Interviewer: A tryptophan on a strand marks our site on the target, a restriction endonuclease type IV Mrr domain-containing protein.

The target reads: MTDETNSFQRIGSESNSKVGKNFELNAQKFFKSIGIHLALNLKVPVGVTSEKKDHAFDLGNEQEKIIVECKSHKWTTGGNVPSAKLTVWNEAMYYFLVAPDNFRKIMFVLKDTNEKTTETLAEYYFRRYSHLIPSNVEFWEYNESLDYAQRIR

The starting antibody Fv reads: VH: QVQLVQSGAEVKKPGASVKVSCKASGYTFTNYLIHWVRQAPGQRLEWMGWIFLGNKVTRYSQKFQDRVTITRDTSTTTAYMELSSLRSEDTAVYYCALNSIFEVDFSAFIWGQGTMVTVSS VL: DIVMTQSPDSLAVSLGERATINCKSSQSLYRPYIIEVYLAWYQQKPGQPPNLLIYWASKRASGVPDRFSGSGSGTDFTLTISSLQAEDVAVYYCHQSLDDPITFGGGTKVEIK

Here is the predicted structure of the unmutated complex.
């Protein structure tokens, strides 16, 4: 099949799908700069029973056993909690939990600071949802203005 | 273990430039921020800037941004700090220091041995 | 800029006695649920680079004797040397790495009384 490039084709207007794809490419570029080579859309069988189904992680490397989920969410315009968006982070935590334990598991998130509280969205997530984060999941916070990320958990 | 080895002492005249090197021992050179910090005799430590070795992004102290350039060479695992338009008050020990972007320990630095730069007429 | 204020500027303590050094930041160094505090303590002897003692306000660096301890959170921090030894004569600095510019305290010179 010849459609491998359709996911890279530009659509004439910005969309949530386009914003999320650009962030995944930024993550891929960042990890490459530190010697970690990741492919887009790595499928890994997951499940809580003997029946496993593929889940497509945003980035990964099958040989090195690395899987990455990318979240480019921000605080809402008024500086309020984007609650619906953070349920997507909880979904990612569940997929990491049920993914094989031999994978290195990375949550790559945009650094977005609340102007009122100075708390980043990731810091809020830790404060509110730390009980849902598997102990073997790393969090990396990407500074968009400086084009680098740092591990924060 | 990562170690930092700096170039030797320098004596310069006012108006000259100095370039101090900082060689990191380690195979994963690109995983670090390298900071440059100076200490004039009897003074507190003063941060000058940092470079991320992975993609060479830099950040400079506002005090030094017009005179300092921080660079790196991945092939020799070496970072450089160049300070131009030297004045007598630039006489100090210049340190490189690093921290890793992979560890959550943002407050811990590993320091080079220091490079004495003397600026005298 | 985050201002780091150390007290006292100098301290004379008898061998075997407790030394206490204080550091105050102009704003909180706390980032919840990630790292408690972006505060470190360094020891510096003449002609040597700073040497890490304490990171995350209270965590002892590898190889540092257990007579060194750090405490505090938010804006108020303390380095304690529980039983001063001759080799502990040095200048001690606190250091914040939360925000640029990275800043240091003015130092505390510890001497034997």
């Amino acid at each position: 099949m010849t459609d491998e490039t359709n996911s890279f084709q530009r659509i004439g207007s910005e969309s949530n799908s386009k914003v999320g794809k650009n962030f995944e490419l930024n993550a891929q570029k960042f990890f490459k700069s530190i010697g970690i080579h990741l492919a887009l859309n790595l499928k890994v069988p997951v499940g809580v029973t003997s029946e496993k189904k593929d889940h497509a992680f945003d980035l990964g490397n099958e040989q090195e056993k690395i899987i990455v989920e990318c979240k480019s969410h921000k605080w809402t315009t008024g500086g309020n909690v984007p609650s619906a968006k953070l349920t997507v982070w909880n979904e990612a935590m569940y997929y990491f939990l049920v993914a094989p334990d031999n994978f290195r598991k990375i949550m790559f998130v945009l650094k977005d600071t609340n102007e009122k509280t100075t708390e980043t969205l990731a810091e809020y997530y830790f404060r509110r949802y730390s009980h849902l984060i598997p102990s073997n999941v790393e969090f990396w916070e990407y500074n968009e203005s400086l084009d680098y990320a740092q591990r924060i958990r | 273990q990562v170690q930092l080895v700096q170039s030797g002492a320098e004596v310069k005249k006012p108006g000259a430039s100095v370039k101090v090197s900082c060689k990191a021992s380690g195979y994963t050179f690109t995983n670090y921020l390298i900071h440059w910090v100076r200490q004039a005799p009897g003074q507190r430590l003063e941060w000058m800037g940092w470079i991320f070795l992975g993609n060479k992004v830099t950040r400079y102290s506002q005090k030094f941004q017009d005179r300092v350039t921080i660079t790196r060479d991945t092939s020799t695992t070496t970072a450089y700090m160049e300070l131009s338009s030297l004045r007598s008050e630039d006489t100090a020990v210049y340190y490189c220091a690093l921290n890793s972007i992979f560890e959550v320990d943002f407050s811990a630095f590993i320091w080079g041995q220091g490079t004495m730069v003397t600026v005298s007429s | 800029d985050i201002v780091m204020t150390q007290s006292p500027d100098s301290l004379a303590v008898s061998l075997g006695e407790r030394a206490t050094i204080n550091c105050k930041s102009s704003q909180s160094l706390y980032r919840p649920y990630i790292i408690e505090v972006y505060l470190a303590w360094y020891q510096q002897k003449p002609g040597q680079p700073p040497n890490l003692l304490i990171y995350w306000a209270s965590k002892r660096a590898s190889g540092v004797p257990d007579r060194f301890s750090g405490s505090g959170s938010g804006t108020d921090f303390t380095l304690t040397i529980s039983s001063l030894q001759a080799e502990d004569v040095a200048v001690y600095y606190c250091h914040q790495s939360l925000d640029d510019p990275i800043t240091f305290g003015g130092g505390t010179k510890v001497e034997i009384k």

Designer: All structures and outcomes here are computed, not measured. HC and LC mark the binder's heavy and light chains, numbered sequentially; unmarked residues are the target's.

Interviewer: The start has no reliable pose, so no contacts to cite. How do you rate HC Thr30Ala + HC Val57Ala + LC Tyr33Ser for predicted affinity?

Designer: Positive, most likely, making it the current lead. LC Ser33 rests against Glu123 and hydrogen-bonds to its backbone. HC Ala30 grazes Ser33 and Ile34, and HC Ala57 grazes Leu146, Asp147 and Tyr148. Smaller side chains may allow a closer approach, but no substitution earns sole credit.

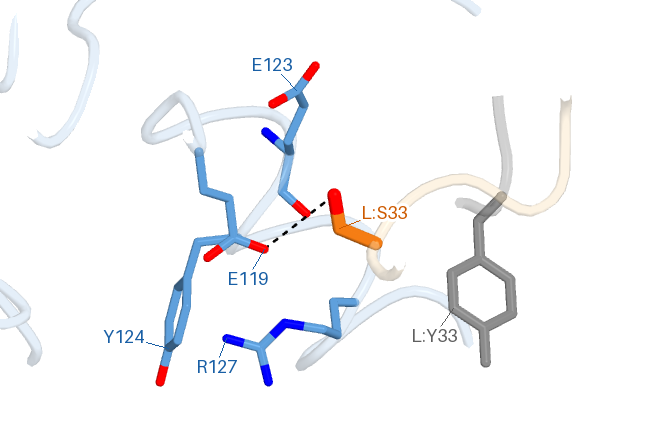
LC Tyr33Ser, with the old binder overlaid on the new pose: old side chain gray, new orange, and target residues including Glu123 and Arg127 blue. These views use one predicted model apiece and draw its polar contacts as dashes; some don't hold up in repeat predictions, and the text doesn't count them.

Interviewer: HC Phe106 lies against Gln150, while LC Arg31 forms a salt bridge with Glu123 and hydrogen-bonds to Thr118's backbone. Does HC Phe106His + LC Arg31Phe stick better?

Designer: No, predicted binding is worse, with no dependable pose. Losing the charge pair is one plausible cause.

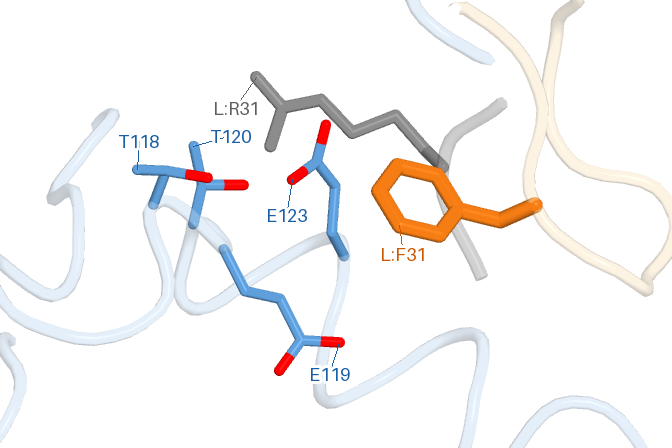
LC Arg31Phe, overlaid on the earlier pose near Thr118 and Glu123.

Interviewer: LC Ile34 leans on Glu123. Does LC Ile34Val tighten or loosen the modelled complex?

Designer: Neither; it is about the same, so isoleucine stays. Valine skims Phe126 and Ile152, and LC Pro32 gains contact with Arg127, perhaps an even trade.

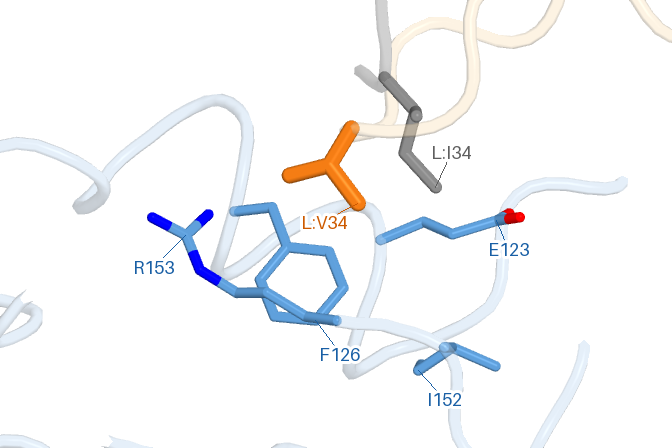
LC Ile34Val, with Glu123, Phe126 and Ile152.

Interviewer: Rate HC Ala57Met + HC Phe106Ser, which alters the light touch around Asp147 and the packing against Gln150.

Designer: Strongly negative in the prediction, with no clear placement. Methionine may crowd the target, or serine may fail to replace the ring's surface.

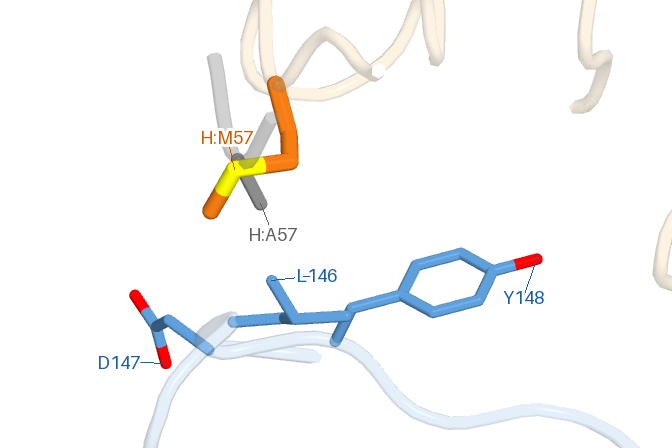
HC Ala57Met, with Leu146, Asp147 and Tyr148.

Interviewer: HC Ile101 touches Ile34 and Trp140, and its backbone hydrogen-bonds to Gln150 and Arg151. HC Glu103's backbone also bonds to Gln150. Does HC Ile101Phe + HC Glu103Arg improve binding?

Designer: No, expected binding is far worse, and the pose is uncertain. The ring may be too bulky, though the charge reversal could also matter.

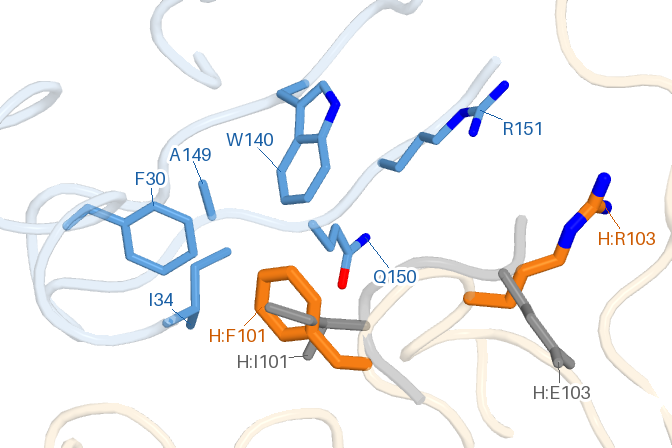
HC Ile101Phe + HC Glu103Arg, with Ile34, Trp140 and Gln150.

Interviewer: Does HC Ala57Ile + HC Glu103Leu, again at positions touching Asp147 and Gln150, tighten the modelled complex?

Designer: It loosens it greatly, leaving no trustworthy pose. Added bulk at HC 57 is again a suspect, but cannot be separated from the leucine.

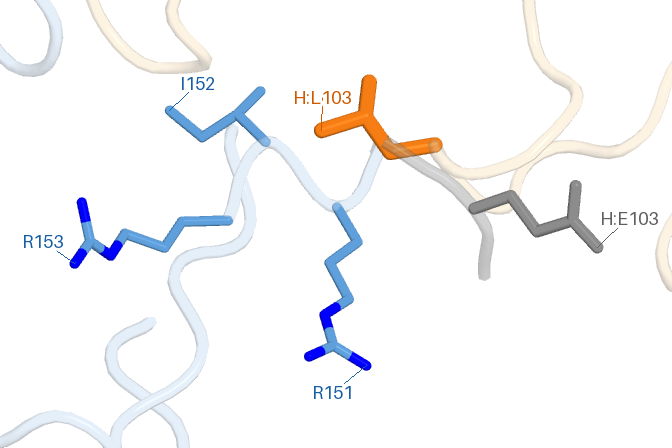
HC Glu103Leu, with Arg151, Ile152 and Arg153.

Interviewer: How do you rate HC Ile101Tyr alone, at the contact with Ile34 and Trp140?

Designer: Strongly negative for predicted affinity. This single substitution unsettles the pose, suggesting that the hydrophobic patch cannot accommodate a large ring with a polar tip.

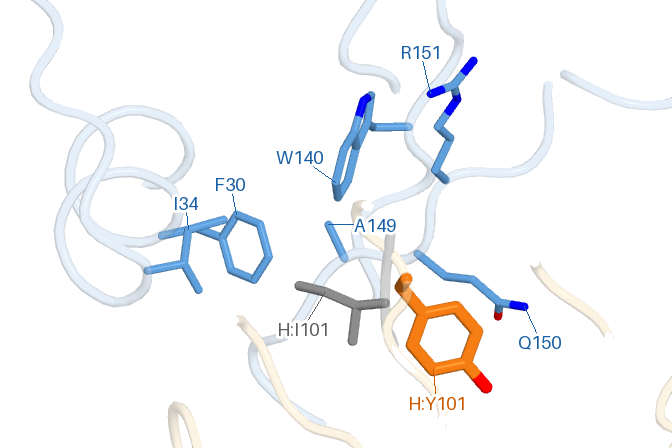
HC Ile101Tyr, with Phe30, Ile34 and Trp140.

Interviewer: HC Ala57Lys + LC Arg31Trp replaces the alanine beside Asp147 and the arginine paired with Glu123. Does this mutant stick better?

Designer: No, predicted binding is far worse, without a credible pose. Tryptophan cannot form the salt bridge, and lysine may be too long.

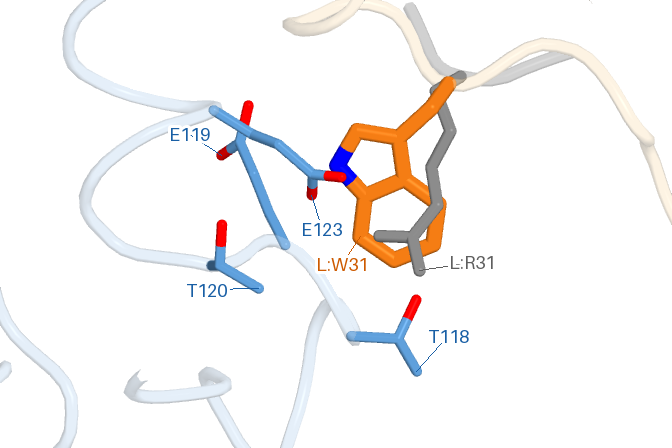
LC Arg31Trp, overlaid on the earlier pose near Thr118 and Glu123.

Interviewer: HC Phe102 sits against Ile34 and Trp140. Does HC Phe102Gln tighten or loosen the model?

Designer: It tightens the modelled complex and becomes the current lead. Glutamine keeps the Trp140 contact and hydrogen-bonds to Arg104. An amide seems to suit this border between nonpolar and charged surface.

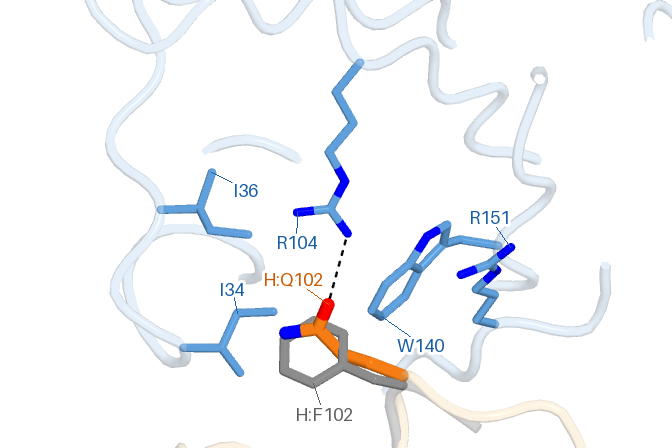
HC Phe102Gln, with Ile34, Arg104 and Trp140.

Interviewer: HC Ile101 now nestles among Phe30, Ile34, Trp140, Tyr148 and Gln150. Rate HC Ile101Tyr in this setting.

Designer: Again strongly negative in the prediction, with the pose unresolved. Shrinking its neighbour apparently makes no room for tyrosine.

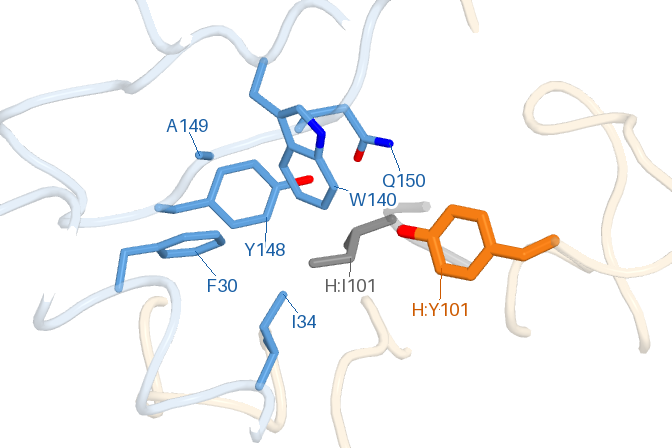
HC Ile101Tyr, overlaid on the earlier pose near Phe30, Trp140 and Tyr148.

Interviewer: Does HC Ile101Leu, in that same pocket, improve binding?

Designer: No, computed binding is far worse. Leucine retains Tyr148, Gln150 and the backbone bond with Arg151, but loses Phe30, Ile34 and Trp140, while HC Gln102 loses its bond to Arg104. Leucine and isoleucine are isomers, so the pocket probably selects for branching as well as size.

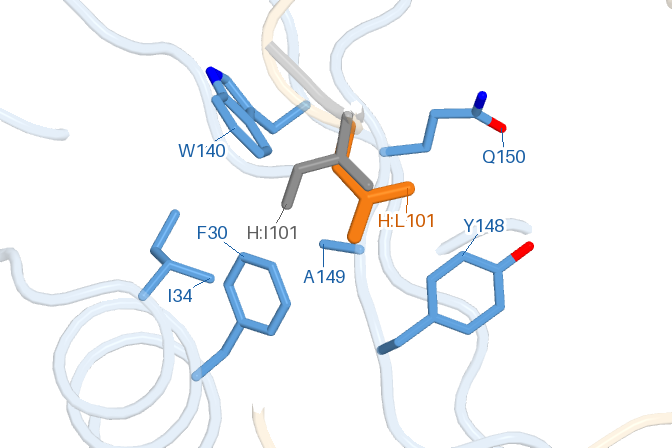
HC Ile101Leu, with Phe30, Ile34, Trp140 and Tyr148.

Interviewer: HC Gly54 brushes Ser33, and HC Asn55 hydrogen-bonds to Asp147's backbone. What does HC Gly54Leu + HC Asn55Lys do to the modelled complex?

Designer: It loosens it sharply, and no firm pose emerges. The loop may need glycine's flexibility, asparagine's bond, or both.

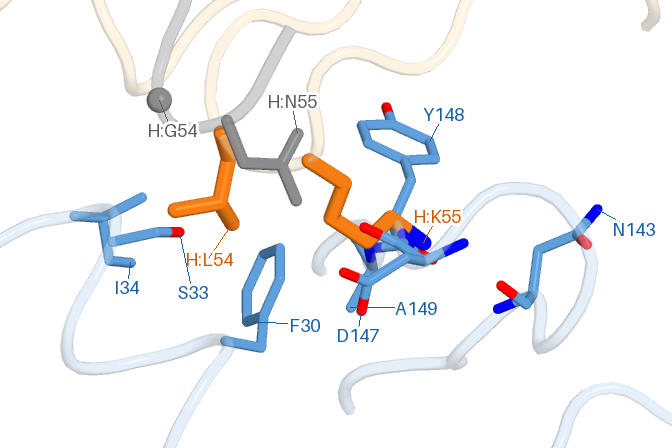
HC Gly54Leu + HC Asn55Lys, overlaid on the earlier pose near Ser33 and Asp147.

Interviewer: HC Glu103 now only grazes Gln150 and Arg151, and LC Pro32 has no lasting contact. Rate HC Glu103Ser + LC Pro32Val.

Designer: Positive for predicted affinity, and both carry forward. HC Ser103 just brushes Arg151, LC Val32 settles against Glu123, Phe126 and Arg127, and LC Ile34 meets Arg153. Valine's packing on that helix may explain the gain, though serine could contribute.

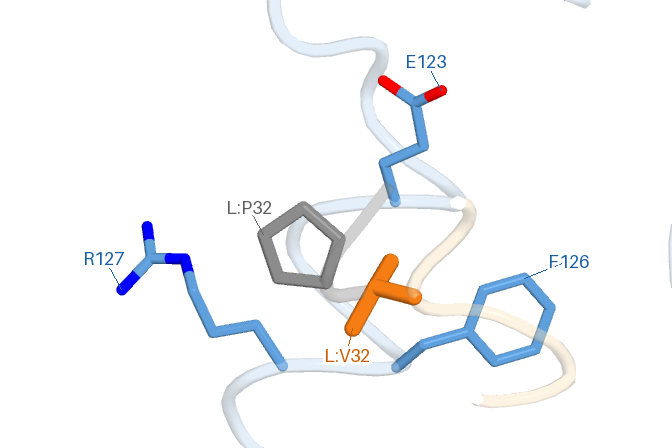
LC Pro32Val, with Glu123, Phe126 and Arg127.

Interviewer: HC Phe52 contacts Phe30, Ile34 and Tyr148. Does HC Phe52Leu stick better?

Designer: Yes, predicted binding improves, making this the current lead. Leucine keeps Phe30 and Tyr148, and HC Ala30 now presses on Ile34. The smaller side chain may let the neighbouring loop settle closer.

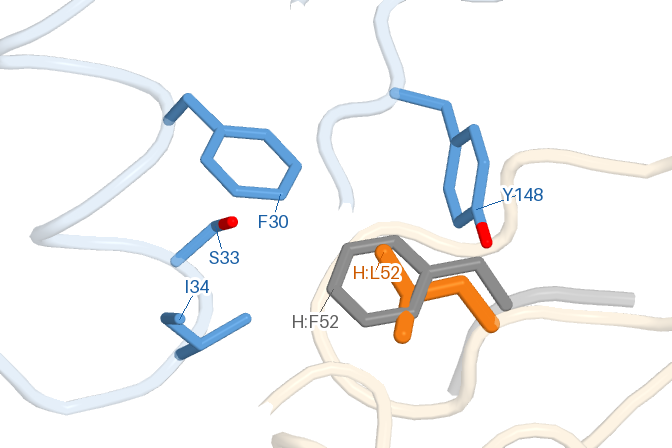
HC Phe52Leu, with Phe30, Ile34 and Tyr148.

Interviewer: With HC Ala30 on Ile34 and LC Arg31 now just skimming Ile152, does HC Ala30Tyr + LC Arg31Ile tighten the modelled complex?

Designer: It loosens it greatly, with no convincing pose. Tyrosine may collide with the helix around Ile34, and removing arginine may cost electrostatic attraction.

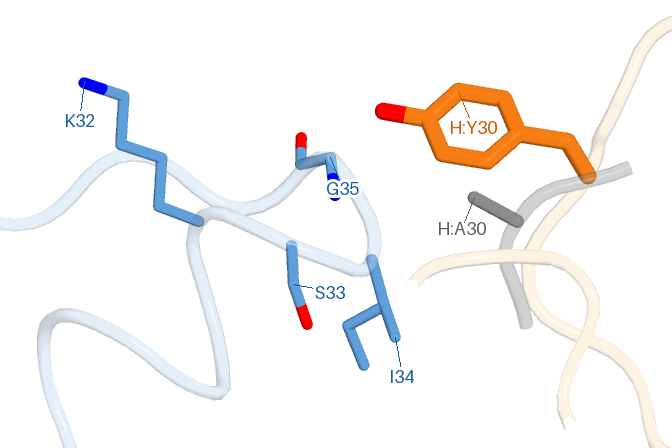
HC Ala30Tyr, overlaid on the earlier pose near Ser33 and Ile34.

Interviewer: HC Asn31 touches Ile34, while LC Leu98 makes no consistent contact. Rate HC Asn31Ala + LC Leu98Tyr.

Designer: Positive for predicted affinity, so both stay. HC Ala31 keeps Ile34, and LC Tyr98 likewise lacks a steady partner. LC Arg31 regains its Glu123 salt bridge, while LC Ile34 leaves Arg153. The substituted residues' own contacts do not explain the gain.

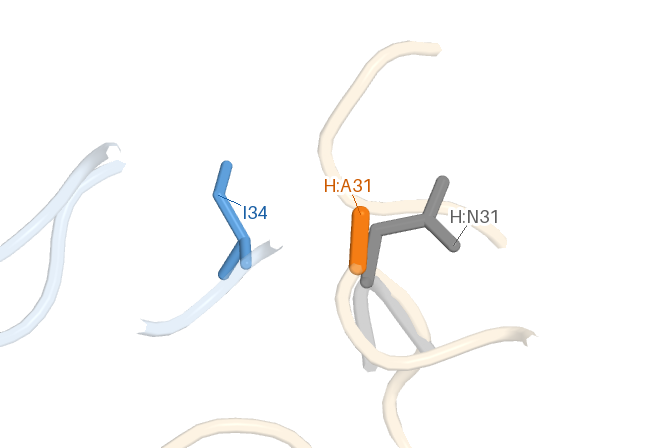
HC Asn31Ala, with Ile34.

Interviewer: Which mutant is best overall?

Designer: That last one, predicted to bind far better than the start, with a confidently modelled interface. It carries HC Thr30Ala + Asn31Ala + Phe52Leu + Val57Ala + Phe102Gln + Glu103Ser and LC Pro32Val + Tyr33Ser + Leu98Tyr.

It reads: VH: QVQLVQSGAEVKKPGASVKVSCKASGYTFAAYLIHWVRQAPGQRLEWMGWILLGNKATRYSQKFQDRVTITRDTSTTTAYMELSSLRSEDTAVYYCALNSIQSVDFSAFIWGQGTMVTVSS VL: DIVMTQSPDSLAVSLGERATINCKSSQSLYRVSIIEVYLAWYQQKPGQPPNLLIYWASKRASGVPDRFSGSGSGTDFTLTISSLQAEDVAVYYCHQSYDDPITFGGGTKVEIK

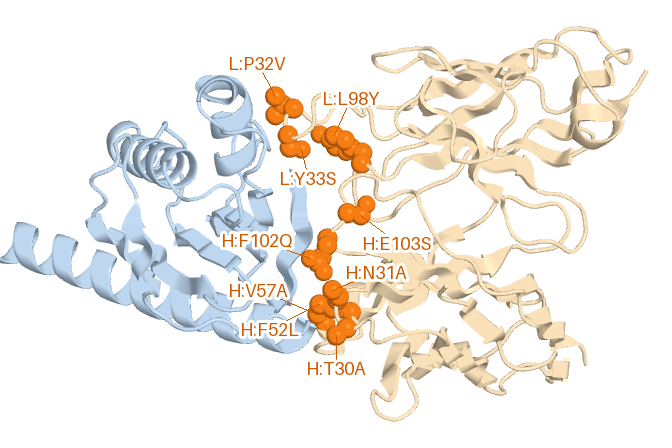
The final complex, target pale blue and binder pale orange, with side chains that differ from the start as orange spheres.

Interviewer: What does this target want from a binder?

Designer: The predictions favor isoleucine at HC 101, fitted among Phe30, Ile34, Trp140 and Tyr148, its backbone paired with Arg151's. Around it they favor hydrogen-bonding amides, HC Gln102 to Arg104 and HC Asn55 to Asp147's backbone. Nonpolar groups cover the strand: HC Leu33, HC Trp50 and HC Leu52 on Tyr148, HC Phe106 on Gln150, and HC Val104 along Arg151 to Arg153. At the helix bearing Glu123 and Phe126, they favor a positive charge at LC 31, compact valine at LC 32 and serine at LC 33, which also hydrogen-bonds to Ile152 and Arg153.

They argue most clearly against tyrosine or even leucine at HC 101. Less certainly, because those substitutions come in combinations, they disfavor bulk at HC 30, 54 and 57, and the loss of LC Arg31 or HC Phe106.